# Editing a minibinder against a bacterial DUF695 protein

The target, a bacterial DUF695 domain-containing protein: MGLFDWLFPRKPPAEMAGPEQAVIVYFQYSGPDLEDLFTLEERLEKAIAKEGVGEYDGNEVAVDGRDGYLYMYGPDADRLFEVVKPVLAASSEIGKAVARLRYGPPEDGVRETHVRI

The starting binder, 92 residues long: MTREQMERLLRVLAKRGEKKARALLLREDKERGTYTFVALVGDKFMRAVYNSRTGHARVGPEERDPEIAREKYEAVKRRYPDAEEFEFIINN

Predicted starting complex, target first:
């Protein structure tokens, strides 16, 4: 369930089977503005939707531009990562990125792996 | 949240050449230091949460179709008629 679902109702939760998994990408950023990041986000959103592997749920950015996060959710973090990894790897706009694959809800002890991109 | 803080946030979210931005402040959680808002930056709509303790803004997926973006913003404004609205001229 995305951060903003309470603001804009979406499909009933019964259409999303199983515990929510995630791919959360930490990146460092040194560009003069976020325009290339917004372009990357559009590519991620389209790729995820095309393959039906989850949803792109936006970014988190430091207001001074030093770093940020990309948030993606789906029923299978491995499948989601398979889809988004080549999009992320093709992007020159982010650096030193690390993907966090979370295999369940955001609770203490949930299984995670970290993958350098 | 001050007008100056909101202006800085919207300037960060703007693409080059986007000159106007509007935002509706929907929720303020002073205990957590978070501020939930929607914004219309140029022709795009987004939802965001600013965390004053970390200096980070969490921004949801953009609606990039100008007509749909405006409609989403106005729908939120109708749903939250008492929300504080901010308007700025940016990127000049």
């Amino acid at each position: 369930m995305g951060l903003f679902d309470w603001l804009f109702p979406r499909k009933p939760p019964a259409e999303m089977a199983g515990p929510e998994q995630a791919v959360i990408v930490y990146f460092q950023y040194s560009g003069p503005d976020l325009e290339d990041l917004f372009t990357l986000e559009e590519r991620l959103e389209k790729a995820i939707a095309k393959e039906g592997v989850g949803e792109y749920d936006g970014n988190e950015v430091a207001v001074d531009g030093r770093d940020g996060y990309l948030y993606m959710y789906g029923p299978d973090a491995d499948r989601l990562f398979e889809v988004v990894k080549p999009v992320l790897a093709a992007s020159s706009e982010i650096g030193k990125a690390v993907a966090r694959l979370r295999y369940g809800p955001p609770e203490d002890g949930v299984r995670e792996t970290h993958v350098r991109i | 949240m001050t007008r100056e803080q909101m202006e800085r946030l919207l300037r960060v979210l703007a693409k080059r050449g986007e000159k106007k931005a509007r935002a509706l402040l929907l929720r303020e959680d002073k205990e957590r230091g978070t501020y939930t808002f929607v914004a219309l930056v140029g022709d795009k709509f987004m939802r965001a949460v600013y965390n004053s303790r970390t200096g980070h803004a969490r921004v949801g997926p953009e609606e990039r179709d100008p007509e749909i973006a405006r409609e989403k913003y106005e729908a939120v404004k109708r749903r939250y008629p008492d929300a504080e609205e901010f308007e700025f001229i940016i990127n000049n």

The binder's fourth strand pairs with the target's backbone from N59 to V63, near the acidic target residues D57 and E60. Other binder side chains meet a hydrophobic stretch near the target's N terminus (F4, W6, L7 and F8) and a target helix bearing E35, F38 and E42.

All structures and binding changes here are computed, not measured. Each trial edits the parent, meaning the best design so far.

## Trial 1

Q: Does L to R at position 9 give a poorer predicted binder than the parent?

A: Yes, a far poorer one, so the parent stays. In the binder's first helix, L9 only grazes target V63, and the variant cannot be placed reliably. A charge here may disturb the binder's own nonpolar packing.

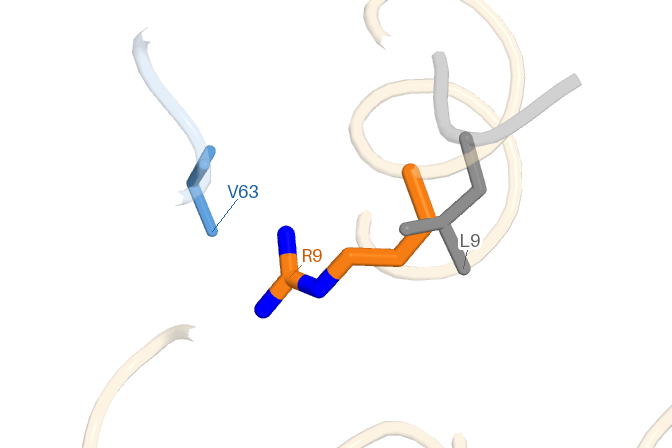
L to R at position 9 near target V63, with the old side chain gray, the new one orange and target residues blue. Throughout, dashed lines are the polar contacts of just the one model drawn; some don't hold up in repeat predictions, and the text doesn't count them.

## Trial 2

Q: How does V to N at position 59 affect predicted binding strength?

A: It decreases, and the edit is dropped. Binder V59 forms a backbone hydrogen bond with target N59, while the variant has no dependable pose. Asparagine offers the same backbone groups, so its polar side chain is the likely problem.

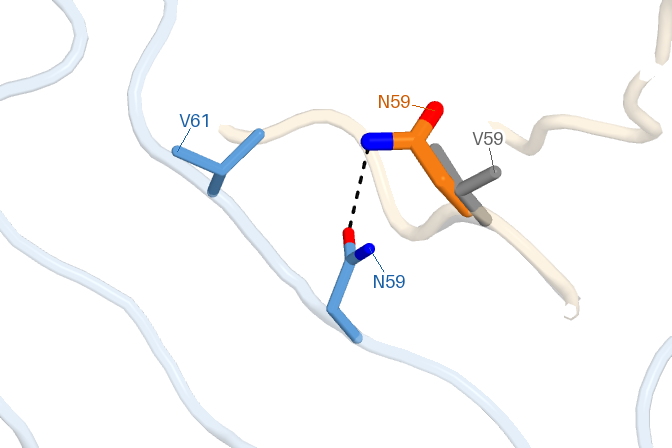
V to N at position 59, with target N59 and V61.

## Trial 3

Q: Does predicted binding rise after L to S at position 26?

A: No, it falls sharply, and the parent stands. L26, on the binder's second strand, rests against target L7. With serine the complex is uncertain, probably because a small polar group cannot replace that hydrophobic packing.

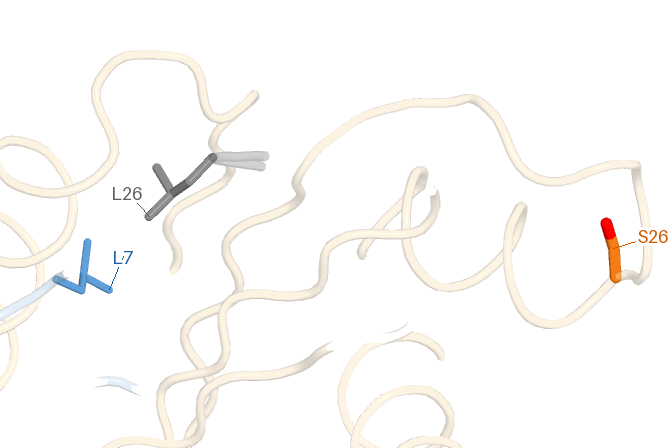
L to S at position 26 near target L7, with the variant laid onto the parent's pose.

## Trial 4

Q: Is predicted binding lost with R to I at position 47 and R to N at position 64?

A: No, it's preserved, though neither edit is kept. On the binder's third strand, I47 covers target F4, L7 and F8 as arginine does. Loop residue 64 gives up its salt bridges to target E42 and E45, suggesting that they contribute little.

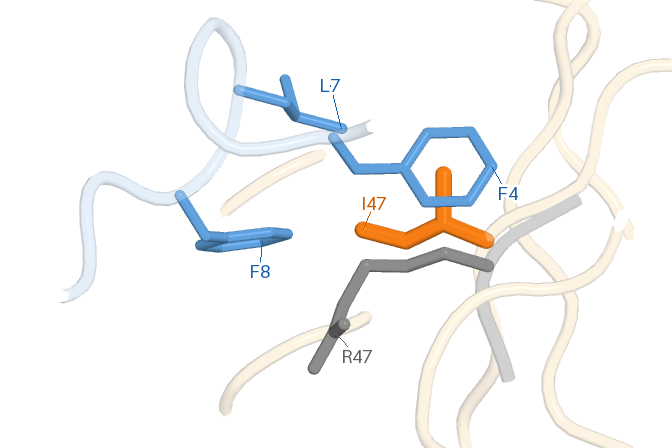
R to I at position 47, with target F4, L7 and F8.

## Trial 5

Q: Is modelled binding lower or higher after R to V at position 64?

A: Neither; it is essentially the same, and the parent stays. The bridges to target E42 and E45 disappear again, and the pose shifts. The binder's first helix gains contacts with target V63 and D64, perhaps offsetting contacts lost at target F4, D33 and F38.

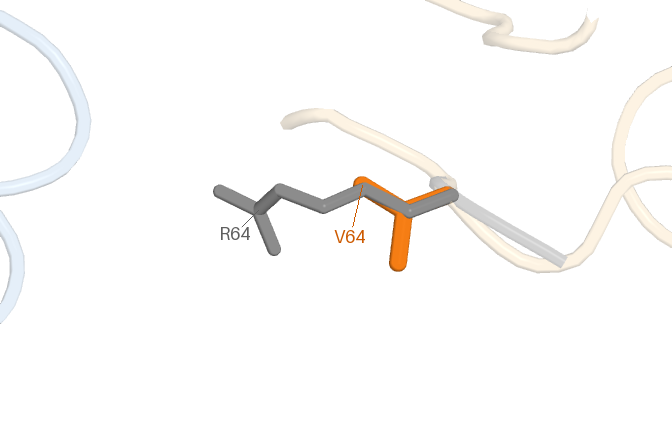
R to V at position 64, with the parent laid onto the new pose and no target residue close enough to draw.

## Trial 6

Q: Do R to Y at position 47 and R to M at position 58 give a poorer predicted binder?

A: Yes, and both are discarded. Binder R47 lies against target F4, L7 and F8, while R58 touches target L3, E60 and Y71 and forms a salt bridge with D57. Methionine cannot make that bridge, but with paired edits and no trustworthy pose, the cause remains open.

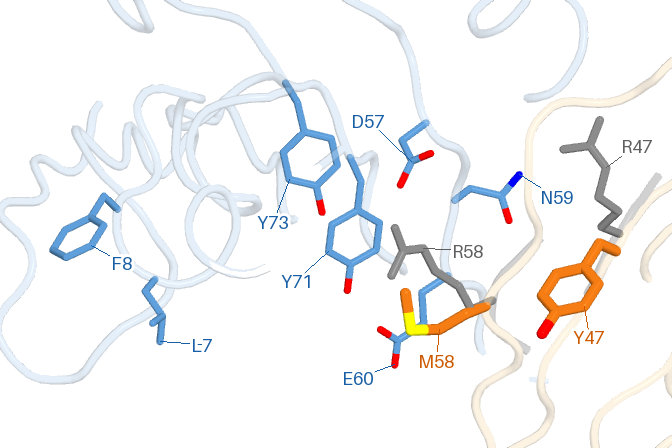
R to Y at position 47 and R to M at position 58, with target L7, F8, D57, N59, E60, Y71 and Y73.

## Trial 7

Q: What do H to E at position 56 and V to Y at position 59 do to predicted binding strength?

A: It decreases greatly, so neither is kept. Binder H56 hydrogen-bonds to target E60, and binder V59 pairs with target N59; the variant's placement is unresolved. Glutamate may repel target E60, tyrosine may crowd the paired strands, or both.

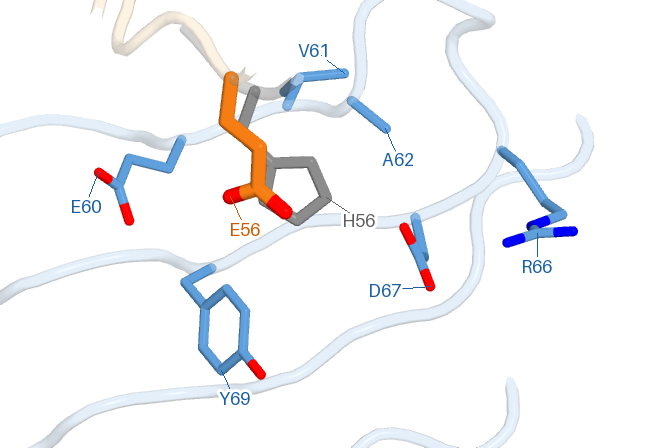
H to E at position 56, with target E60, V61, A62, R66, D67 and Y69.

## Trial 8

Q: Does computed binding rise after R to Y at position 58?

A: No, it falls, and arginine stays. The variant has no reliable pose. Tyrosine could offer packing surface but cannot form the salt bridge to target D57, suggesting that positive charge matters here.

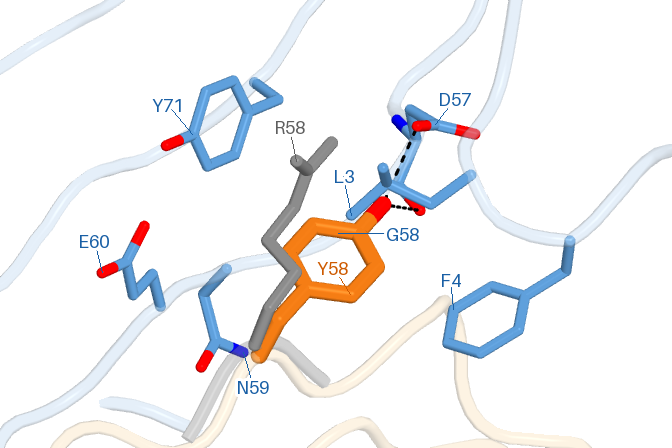
R to Y at position 58, with target L3, F4, D57, G58, N59, E60 and Y71.

## Trial 9

Q: Is predicted binding lost with A to L at position 57?

A: No, it's gained, and this variant becomes the parent. The backbone hydrogen bond to target V61 persists, and new hydrogen bonds link binder T54 to target R66 and binder H56 to target D67. Leucine may seat the fourth strand better, helping its neighbours engage.

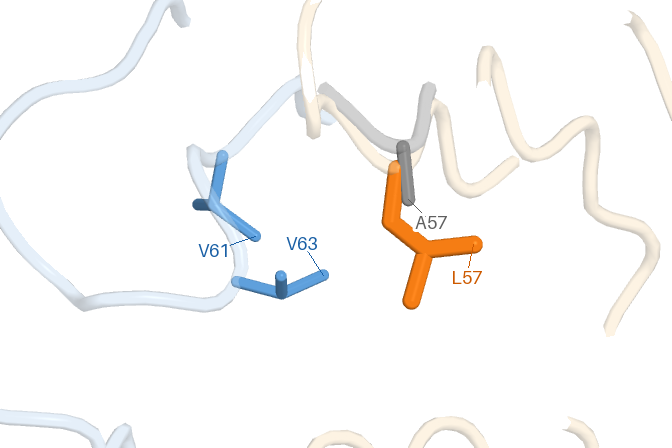
A to L at position 57, with target V61 and V63.

## Trial 10

Q: Is predicted binding lower or higher after V to I at position 59?

A: Essentially the same, so valine stays. Both residues press against target N59 and hydrogen-bond to its backbone, as one might expect of such similar nonpolar shapes.

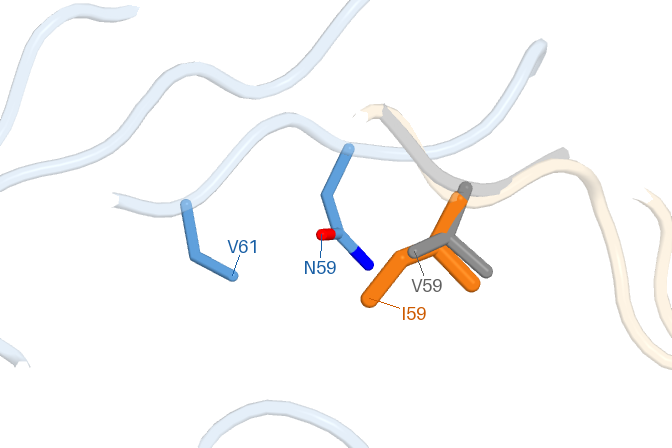
V to I at position 59, with target N59 and V61.

## Trial 11

Q: Does V to L at position 12 give a poorer predicted binder?

A: No, a better one, and the edit carries forward. In the parent's first helix, V12 only brushes target L34, F38, V61 and V63. The longer leucine settles against target L34 and V63, plausibly filling a hydrophobic gap. Binder R16 also gains a salt bridge to target E35.

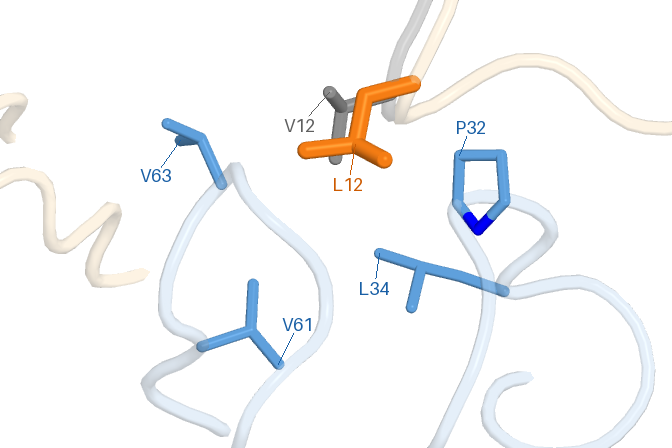
V to L at position 12, with target P32, L34, V61 and V63.

## Trial 12

Q: How do F to L at position 45 and G to D at position 55 affect predicted binding strength?

A: It increases, and both join the parent. On the binder's third strand, L45 retains the contact with target F8. Binder D55 keeps the backbone hydrogen bond to target V63 and adds packing against it. Either edit could be responsible.

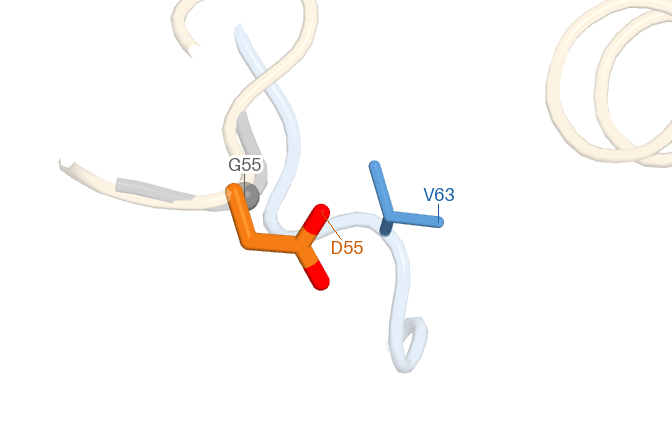
G to D at position 55, with target V63.

## Trial 13

Q: Does modelled binding rise after K to G at position 15 and H to R at position 56?

A: Yes, it rises, and both are kept. Binder R56 forms salt bridges with target E60 and D67. Glycine sheds the loop lysine's packing against target E35 and F38, while binder L13 and V59 pick up F38, and binder R16 trades target D33 for D36. Better charge pairing is a plausible cause, but neither edit is tested alone.

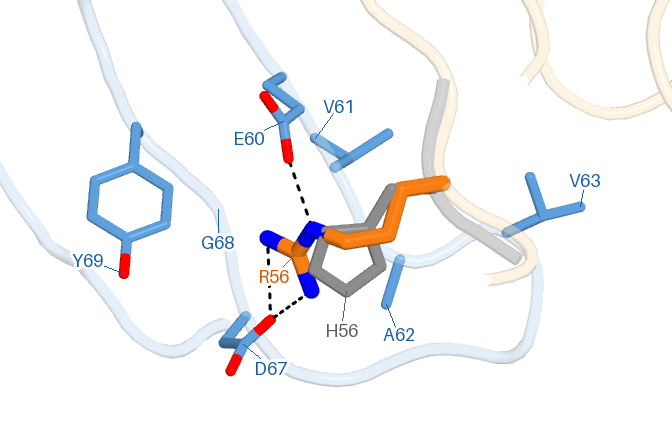
H to R at position 56, with target E60, V61, A62, V63, D67, G68 and Y69.

## Trial 14

Q: Is predicted binding lost with R to M at position 47 and D to Y at position 55?

A: No, it's preserved, and the parent is unchanged. Binder M47 still covers target F4, L7 and F8, suggesting that arginine serves there mainly as packing surface. Binder Y55 holds the backbone bond to target V63, although binder positions 8, 9 and 55 stop packing against that residue.

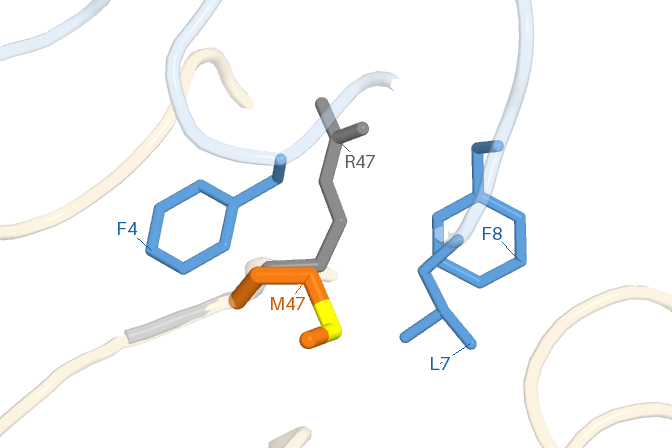
R to M at position 47, with target F4, L7 and F8.

## Trial 15

Q: Is computed binding lower or higher after R to H at position 16 and V to M at position 59?

A: About the same, so neither is adopted. Binder H16 loses the salt bridges to target E35 and D36 but retains packing and a backbone hydrogen bond with E35. Binder M59 preserves valine's contacts with target F38 and N59, consistent with some freedom in nonpolar shape.

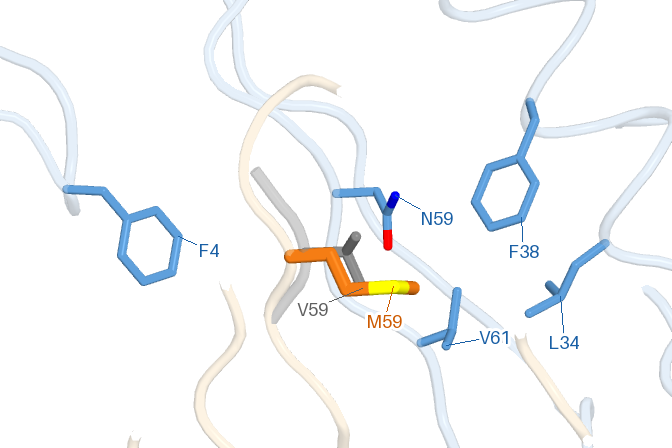
V to M at position 59, with target F4, L34, F38, N59 and V61.

## Trial 16

Q: Does E to V at position 62 give a poorer predicted binder?

A: No, an equivalent one, and the parent stays. Either loop residue leans on target F38, so the charge seems unimportant. New contacts from binder R27 to target W6 and binder R64 to the backbone of target F38 bring no evident benefit.

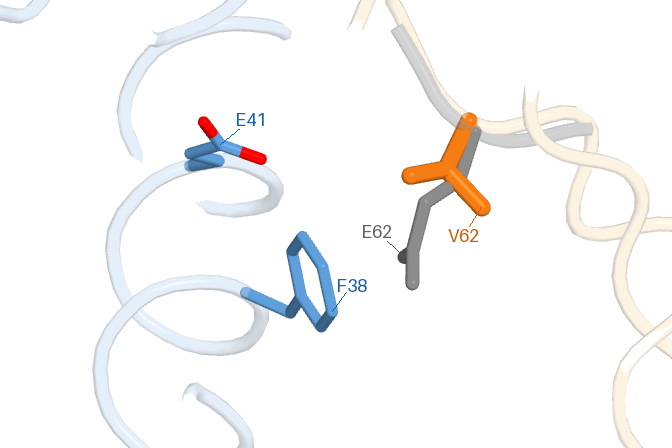
E to V at position 62, with target F38 and E41.

## Trial 17

Q: What do R to Q at position 47 and R to F at position 56 do to predicted binding strength?

A: It decreases, and both are dropped. Each position keeps its packing partners, but binder F56 lacks the salt bridges to target E60 and D67. That loss is a likely explanation, though glutamine may contribute.

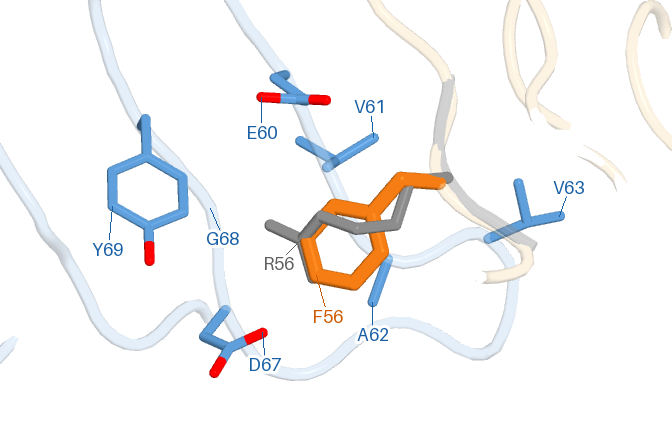
R to F at position 56, with target E60, V61, A62, V63, D67, G68 and Y69.

## Trial 18

Q: Does predicted binding rise after L to I at position 9 and R to K at position 16?

A: No, it stays flat, and the parent remains. Binder I9 loses steady contact with target V63. Binder K16 keeps the backbone hydrogen bond to target E35 without arginine's salt bridges, which again appear dispensable.

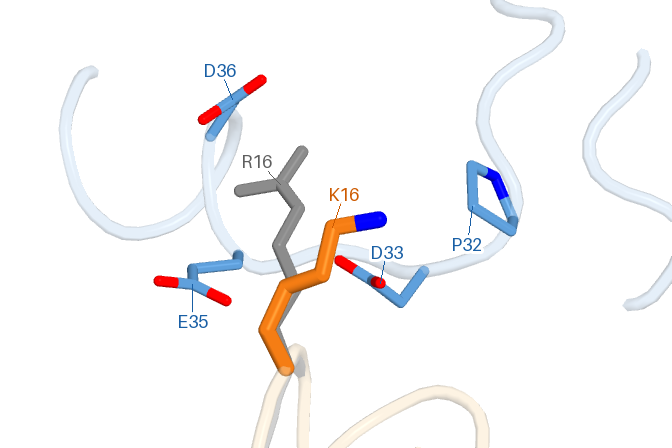
R to K at position 16, with target P32, D33, E35 and D36.

## What this target wants

The best design comes from trial 13: MTREQMERLLRLLAGRGEKKARALLLREDKERGTYTFVALVGDKLMRAVYNSRTDRLRVGPEERDPEIAREKYEAVKRRYPDAEEFEFIINN

Predicted to bind far better than the start, it carries leucine at positions 12, 45 and 57, plus G15, D55 and R56.

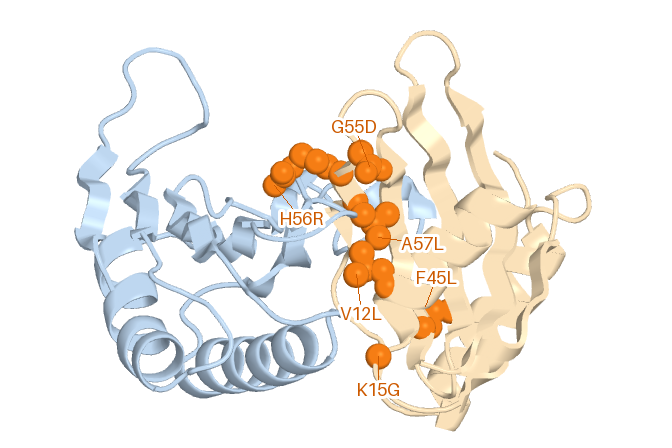
The final complex, with the target pale blue, the binder pale orange and side chains that differ from the start as orange spheres.

The predictions favor a binder strand at positions 55 to 59 paired with the target's backbone. Along it, they favor arginine at 56 and 58 facing target E60, D67 and D57, leucine at 57, and a medium-sized nonpolar residue at 59. Around it, they favor leucine at 12 against target L34 and V63, and leucine at 26 against target L7.

Binder position 47 accepts arginine, isoleucine or methionine over the target's hydrophobic stretch, and the salt bridges from binder positions 16 and 64 look optional. The predictions argue against arginine at 9, small polar residues at 26 or 59, and giving up the positive charge at 58. Less certainly, since the evidence comes from paired edits, they also disfavor glutamate or phenylalanine at 56.